# Fitting a nanobody to a MoaD/ThiS family protein

This site on the MoaD/ThiS family protein of Thermogladius calderae poses a problem of mixed chemistry. Its helices display arginines and glutamates side by side, while a neighbouring strand and loops offer nonpolar side chains and backbone groups. A binder has to cover both kinds of surface while compensating the charged and polar groups that it shields from water.

Target sequence: MRVRVFFVGEAASIFGRRFVDVEFDEEEVELRRLVEKLREFESYRRLEERLNLVWFLVGDLQAAPTTRLRDGDVVTVMPPLYEGG

Starting nanobody (VHH) sequence: QVQLVESGGGLVQAGGSLRLSCAASGSIPSDYRMGWYRQAPGKERELVAAIYSSGVIDYADSVKGRFTISRDNAKNTVYLQMNSLKPEDTAVYYCNFRAFPWGIGPILSTDYWGKGTPVTVSS

The predicted pose of the binder on its target:
Amino acid sequence: MRVRVFFVGEAASIFGRRFVDVEFDEEEVELRRLVEKLREFESYRRLEERLNLVWFLVGDLQAAPTTRLRDGDVVTVMPPLYEGG
Amino acid sequence: QVQLVESGGGLVQAGGSLRLSCAASGSIPSDYRMGWYRQAPGKERELVAAIYSSGVIDYADSVKGRFTISRDNAKNTVYLQMNSLKPEDTAVYYCNFRAFPWGIGPILSTDYWGKGTPVTVSS
């Protein structure tokens, strides 16, 4: 299965690209599996280092770690509304 | 609630080796990162090496090929093997445990820090 991951706002600026495509052998995986894959990108690790908090959307809906992802799903990585300290 | 116990460090001549260890205890989440930051006098703290619970490893460019991070899952302990040490590696090395607790809402990260382990590399 294949998922497209978009980065918006400051997350896009830090990551350096608007999106990446991530593939899994399974037909369905949890969002936490996608996050593990994203950490294979150095630019994503820099993003996590710079932003203590990120939001994930699947389609238009706020996602949880256990949210199921299927082929063709679109995930959006969002920065927080504001950044402290 | 994560407690860190560091060991290793000390004084070594350039070209030498040291091994640091850091044991984590307490409430260990399933998604985490452990590793080391270092801070030399007058400089900002910088990431040296880290290993994620998934097995992904991250190294600073300045230490690639010289330092190796590894983990003993049974002991929740990470090791930093530091080879071919240079005077520029002189710093206080801080064990870091970064928790990614999965709860309601966005993914938050929380850092736990060791007390620091001085490493001095003489020329």

All structures and binding changes described here are computational predictions, not experimental observations. Residues are numbered sequentially along each chain, not by an antibody scheme. Each mutant is a substitution in the binder, judged against the template, which is the best design so far and initially the starting nanobody.

## 1. D31->E

D31, in CDR1, forms a salt bridge with target R39, and glutamate offers the same charge on a longer arm. Judged against the template, D31->E is predicted to confer diminished binding. The mutant cannot be placed reliably on the target, so its contacts are unknown. The extra methylene may carry the carboxylate past its best position.

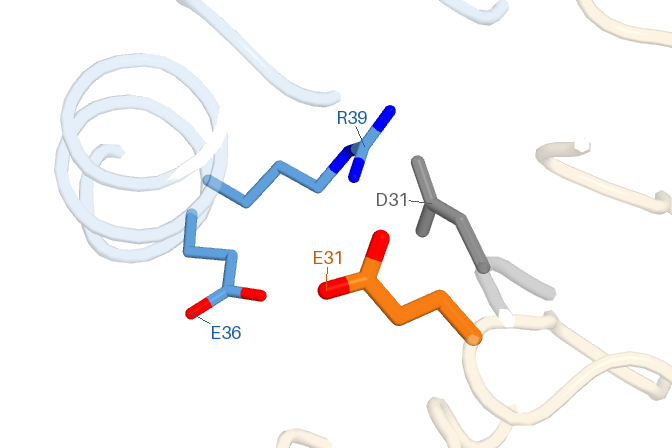
D31->E is shown with target E36 and R39, with the old side chain in gray, the new one in orange and target residues in blue. Each close-up shows one of several predicted models, with close polar atoms joined by dashes; the discussion ignores those that don't recur across predictions.

## 2. D58->N

D58, in CDR2, lies against target R45 and forms salt bridges with both R45 and R46. If the binder is given D58->N, it will likely bind the target worse. No dependable bound arrangement emerges. Asparagine is about the size of aspartate but neutral, which points to the lost charge beside two arginines as the cause.

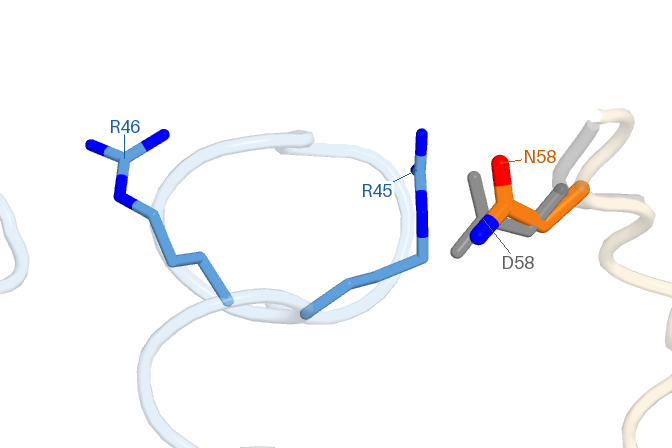
D58->N is shown with target R45 and R46.

## 3. D31->W

A large aromatic side chain replaces the aspartate that pairs with target R39. With D31->W, the binder is expected to bind much less tightly. Its position on the target is unresolved. Tryptophan gives up the ion pair and adds bulk, which may be why it fares worse than glutamate.

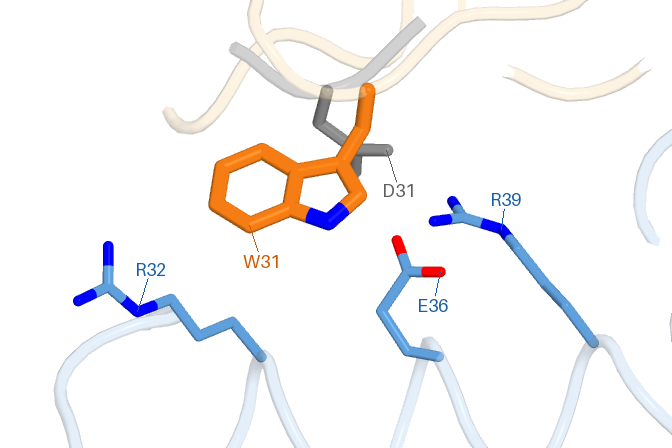
D31->W is shown with target R32, E36 and R39.

## 4. I107->K

I107, in CDR3, rests on target V35 and F56, and its backbone hydrogen-bonds to that of target V54. Applied to the template, I107->K is predicted to disfavor binding. The modelled complex is too uncertain to supply contacts. Placing a charged amine among nonpolar side chains probably costs hydration that nothing repays.

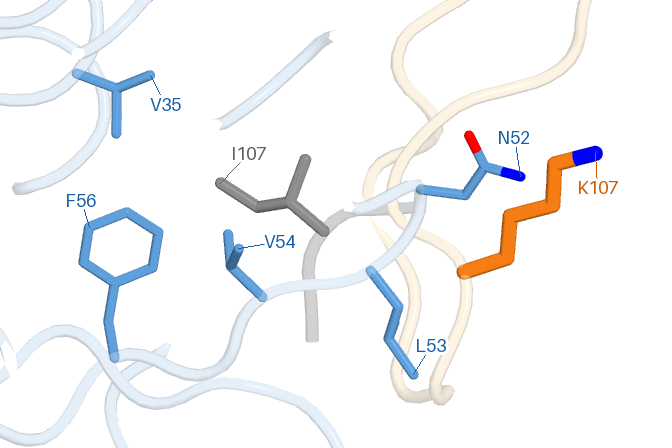
I107->K is laid onto the template's pose, with target V35, N52, L53, V54 and F56.

## 5. I107->L

The same isoleucine, seated on target V35 and F56, is exchanged for its isomer. The computed effect of I107->L on binding is positive. L107 keeps the backbone hydrogen bond to target V54 and the contact with F56, though it no longer sits against V35. The contacts alone do not explain the gain, but a nonpolar side chain that branches farther from the backbone may fit more easily. L107 is carried forward in the template.

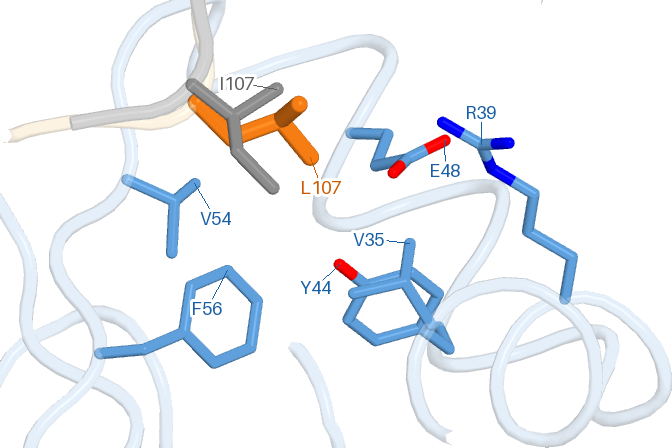
I107->L is shown with target V35, R39, Y44, E48, V54 and F56.

## 6. G103->E

G103, in CDR3, only grazes target P65. Compared with the template, G103->E confers improved binding in the prediction. E103 makes just glancing contact with target A64 and P65 and forms no salt bridge, so no direct interaction accounts for the result. Replacing glycine may restrain the loop in a useful shape. This mutant becomes the template.

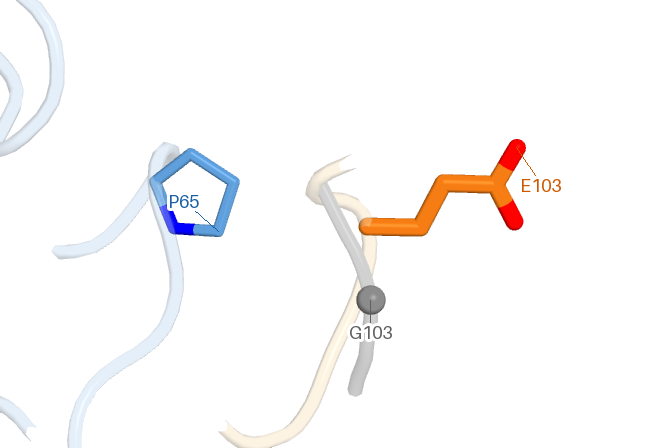
G103->E is shown with target P65.

## 7. V56->I

V56, in CDR2, is in marginal contact with target E36, R39, E40 and R45. Given V56->I, the binder will likely bind the target worse. I56 now presses against target R39 and E40, but binder S54 loses its contact with target E36, and binder W102 its contact with target A64. The added methyl group may nudge the binder out of position, trading away more than it gains.

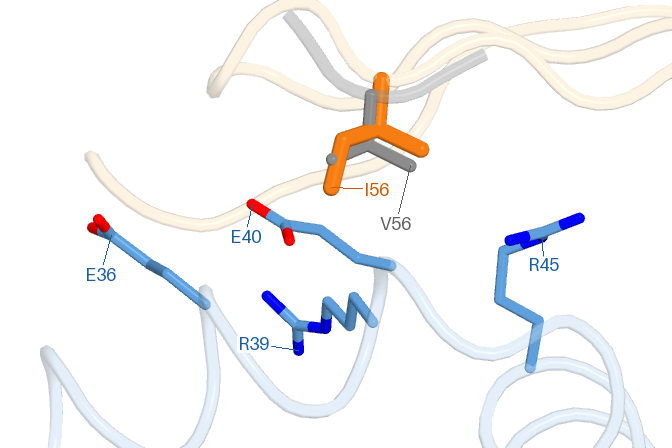
V56->I is shown with target E36, R39, E40 and R45.

## 8. I104->P

I104, in CDR3, has no lasting contact with the target. With I104->P, the binder is expected to bind less tightly. P104 also stays clear of the target, while nearby binder W102 comes away from target A64. Proline restricts the backbone and removes an amide hydrogen, so it may act by reshaping the loop.

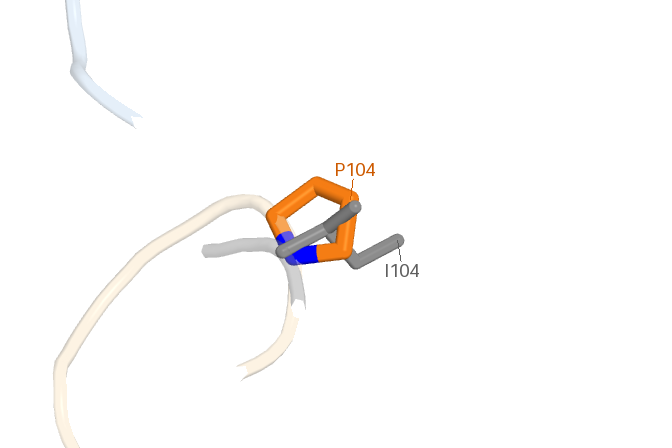
I104->P is shown, with no target residue close enough to be drawn.

## 9. S54->N

S54, in CDR2, sits against target E36. In the template, S54->N is computed to disfavor binding. N54 only brushes that glutamate, and the contact between binder W102 and target A64 is again lost. Both side chains are polar and neutral, so the larger amide may simply fit less well than the hydroxyl.

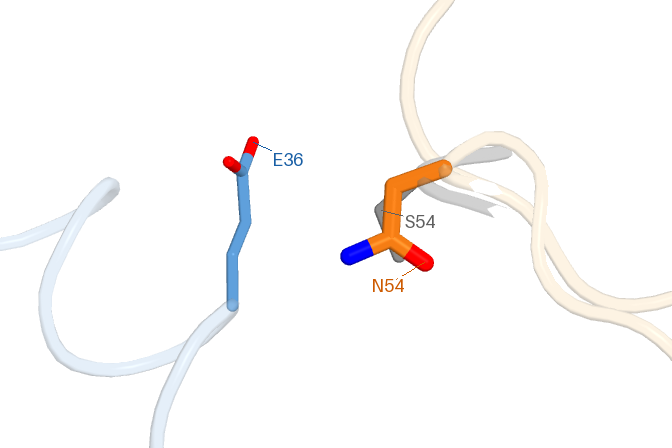
S54->N is shown with target E36.

## 10. F100->L

F100, in CDR3, lies against target R39. The predicted effect of F100->L on binding is strongly negative. The mutant has no trustworthy placement from which to read contacts. Leucine is still hydrophobic but lacks the flat aromatic face that suits an arginine, suggesting that nonpolar character alone is not enough.

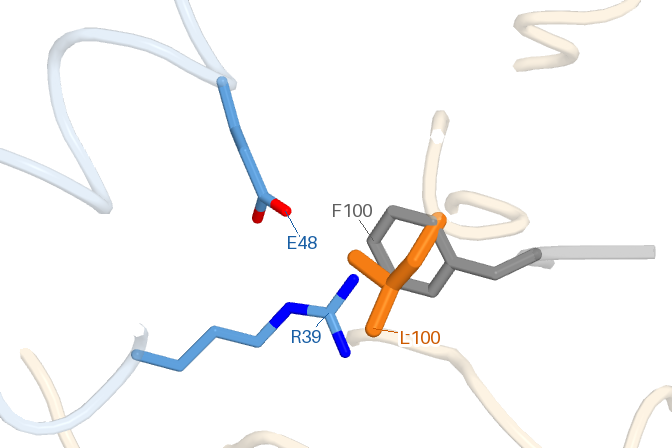
F100->L is shown with target R39 and E48.

## 11. P106->G

P106, in CDR3, leans on target L53 and W55. Judged against the template, P106->G is predicted to confer improved binding. G106 only skims target L53, V54 and W55, but its neighbours shift. Binder W102 leaves target V35 and gains both side-by-side contact with target A63 and a hydrogen bond to its backbone, while binder L107 picks up V35. Glycine's flexibility plausibly lets the loop seat these larger residues better. G106 joins E103 and L107 in the template.

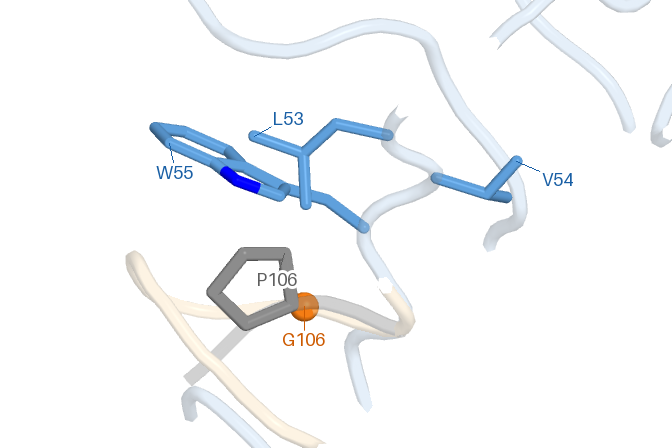
P106->G is shown with target L53, V54 and W55.

## 12. I57->E

I57, in CDR2, has only a fringe contact with target R45. If the binder is given I57->E, it will likely bind the target about as well as before. E57 remains at the edge of R45 and forms no salt bridge. An opposite charge nearby seems to add little without the geometry to pair. The template keeps I57.

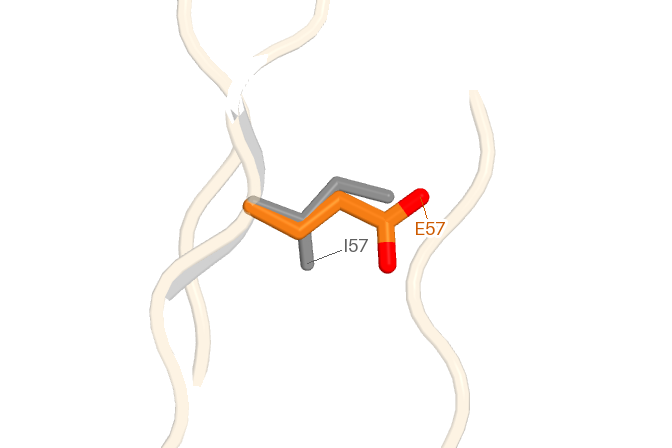
I57->E is shown, with no target residue near enough to be drawn.

## 13. F100->E

An acid replaces the aromatic ring that lies against target R39. With F100->E, the binder is expected to bind far less tightly. E100 forms a salt bridge with R39 but also sits near the like charge of target E48. Binder D31 loses its own bridge to R39, and binder W102 loses both its contact and its hydrogen bond with target A63. The new ion pair appears merely to displace an existing one, at the price of repulsion and the missing ring.

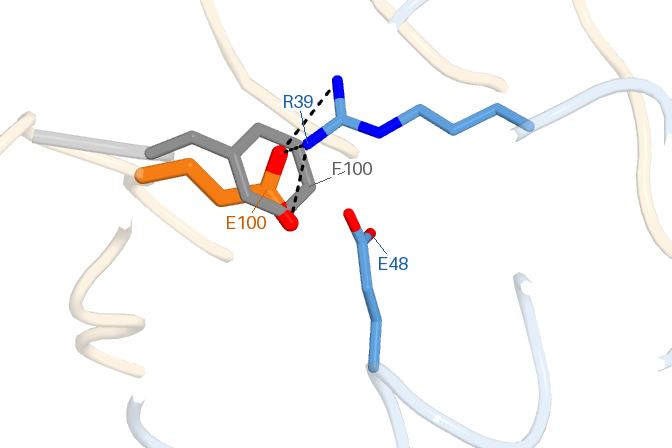
F100->E is shown with target R39 and E48.

## 14. Y52->Q

Y52, in CDR2, rests against both target R39 and R45. Applied to the template, Y52->Q is predicted to disfavor binding strongly. Q52 scarcely reaches either arginine. Binder V56 gains a contact with R45, but binder D58 loses its salt bridge to target R46, and binder L108 its contact with target N52. A slender amide probably cannot replace the broad surface that tyrosine offers the two arginines.

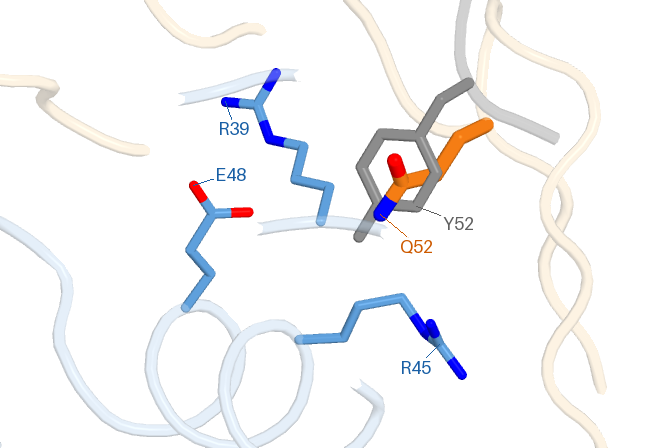
Y52->Q is shown with target R39, R45 and E48.

## 15. F100->N

The phenylalanine against target R39 becomes a small, neutral amide. The modelled effect of F100->N on binding is strongly negative. N100 hydrogen-bonds to R39, while binder D58 loses its salt bridge to target R46. Aliphatic, acidic and polar replacements all fare much worse than phenylalanine, so the simplest inference is that the ring itself matters.

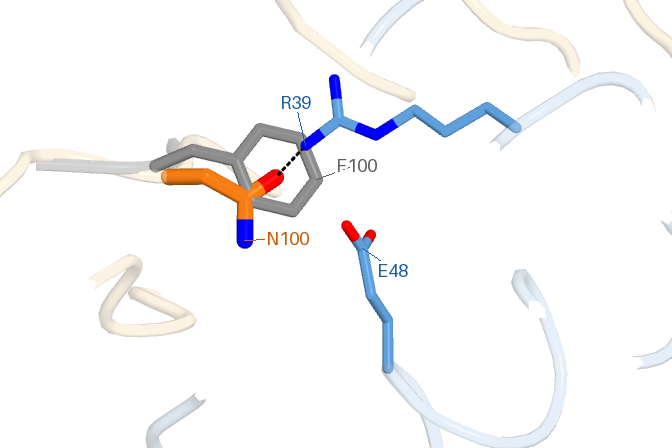
F100->N is shown with target R39 and E48.

## 16. D31->E

D31 still pairs with target R39, and this substitution now meets a template carrying G103->E/P106->G/I107->L. Against that template, D31->E is predicted to confer greatly diminished binding. E31 loses the salt bridge and only grazes target R32. Binder W102 trades its side-by-side contact with target A63 for one with V35, binder L107 leaves V35, and binder V56 gains target R45. As in mutant 1, the longer acid seems poorly matched to the spacing.

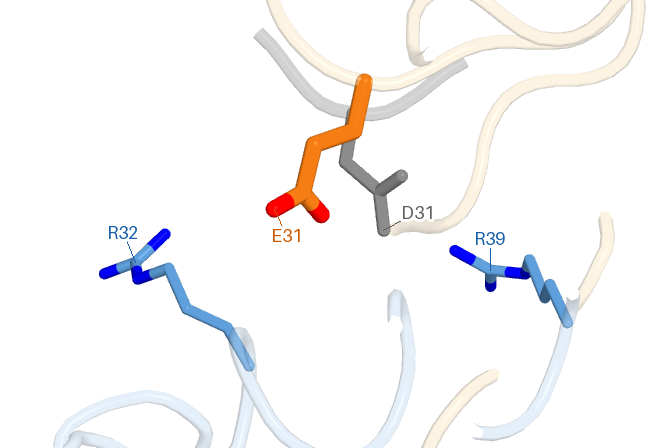
D31->E is shown with target R32 and R39.

## 17. R98->Y

R98, in CDR3, forms a salt bridge with target E49. If given R98->Y, the binder will likely bind the target much worse. Y98 touches E49 but cannot offset its charge. Binder R33 ends up near the like charge of target R46, and binder W102 gains target V35 while losing A63 and A64, including the hydrogen bond. The ion pair probably helps hold the wider interface in register.

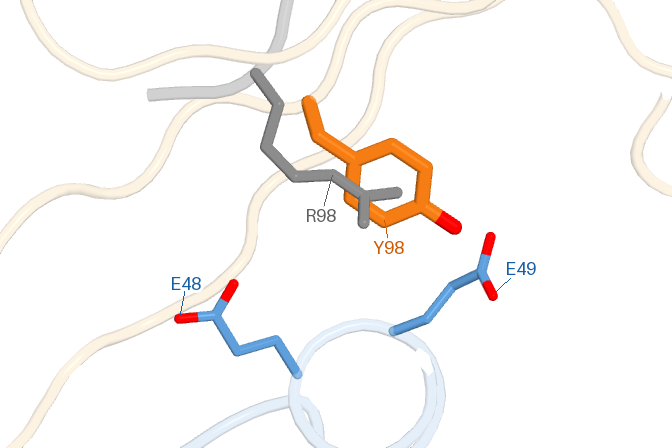
R98->Y is shown with target E48 and E49.

## The resulting design and what the target wants

The best design is mutant 11, which carries G103->E/P106->G/I107->L, all in CDR3. It is predicted to bind far better than the starting nanobody, and its interface is modelled with confidence.

Final sequence: QVQLVESGGGLVQAGGSLRLSCAASGSIPSDYRMGWYRQAPGKERELVAAIYSSGVIDYADSVKGRFTISRDNAKNTVYLQMNSLKPEDTAVYYCNFRAFPWEIGGLLSTDYWGKGTPVTVSS

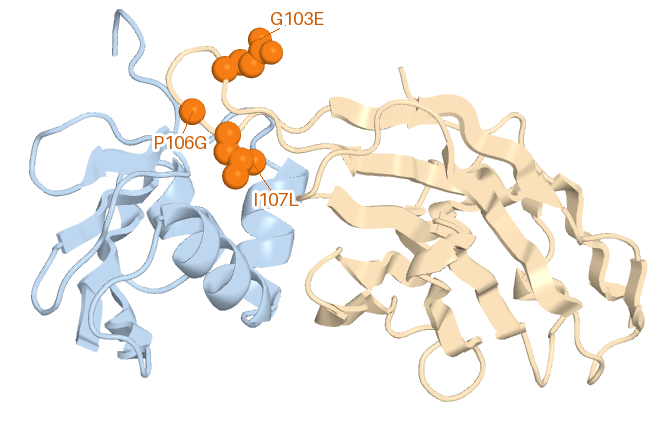
The whole final complex is shown with the target in pale blue, the binder in pale orange and the side chains that differ from the start as orange spheres.

On the charged helices, the predictions favor well-placed counter-charges supported by aromatic rings. Short acids at binder D31 and D58 meet the target's arginines, the first pairing with R39 and the second with R45 and R46. Binder Y52 and F100 supply flat faces for target R39, with Y52 also covering R45, and the small binder S54 suits target E36. Target E49 is best served by a positive charge at binder R98, alongside binder R33 and Y37, which are not varied here.

On the nonpolar patch, the predictions favor leucine at binder position 107 against target V35 and F56, glycine at 106, and glutamate over glycine at 103. In this loop, binder W102 lies against target L31, F56 and A63 to P65, and binder L108 against target N52 and L53. The backbones of binder L107 and S109 hydrogen-bond to those of target V54 and N52, respectively.

In the binder, the predictions argue against removing the rings at 52 and 100, neutralizing the paired charges, lengthening the acid at 31, adding bulk at 54 or 56, and placing proline at 104 or lysine at 107. They also caution against a substitution that gains one local contact while disturbing established ones elsewhere.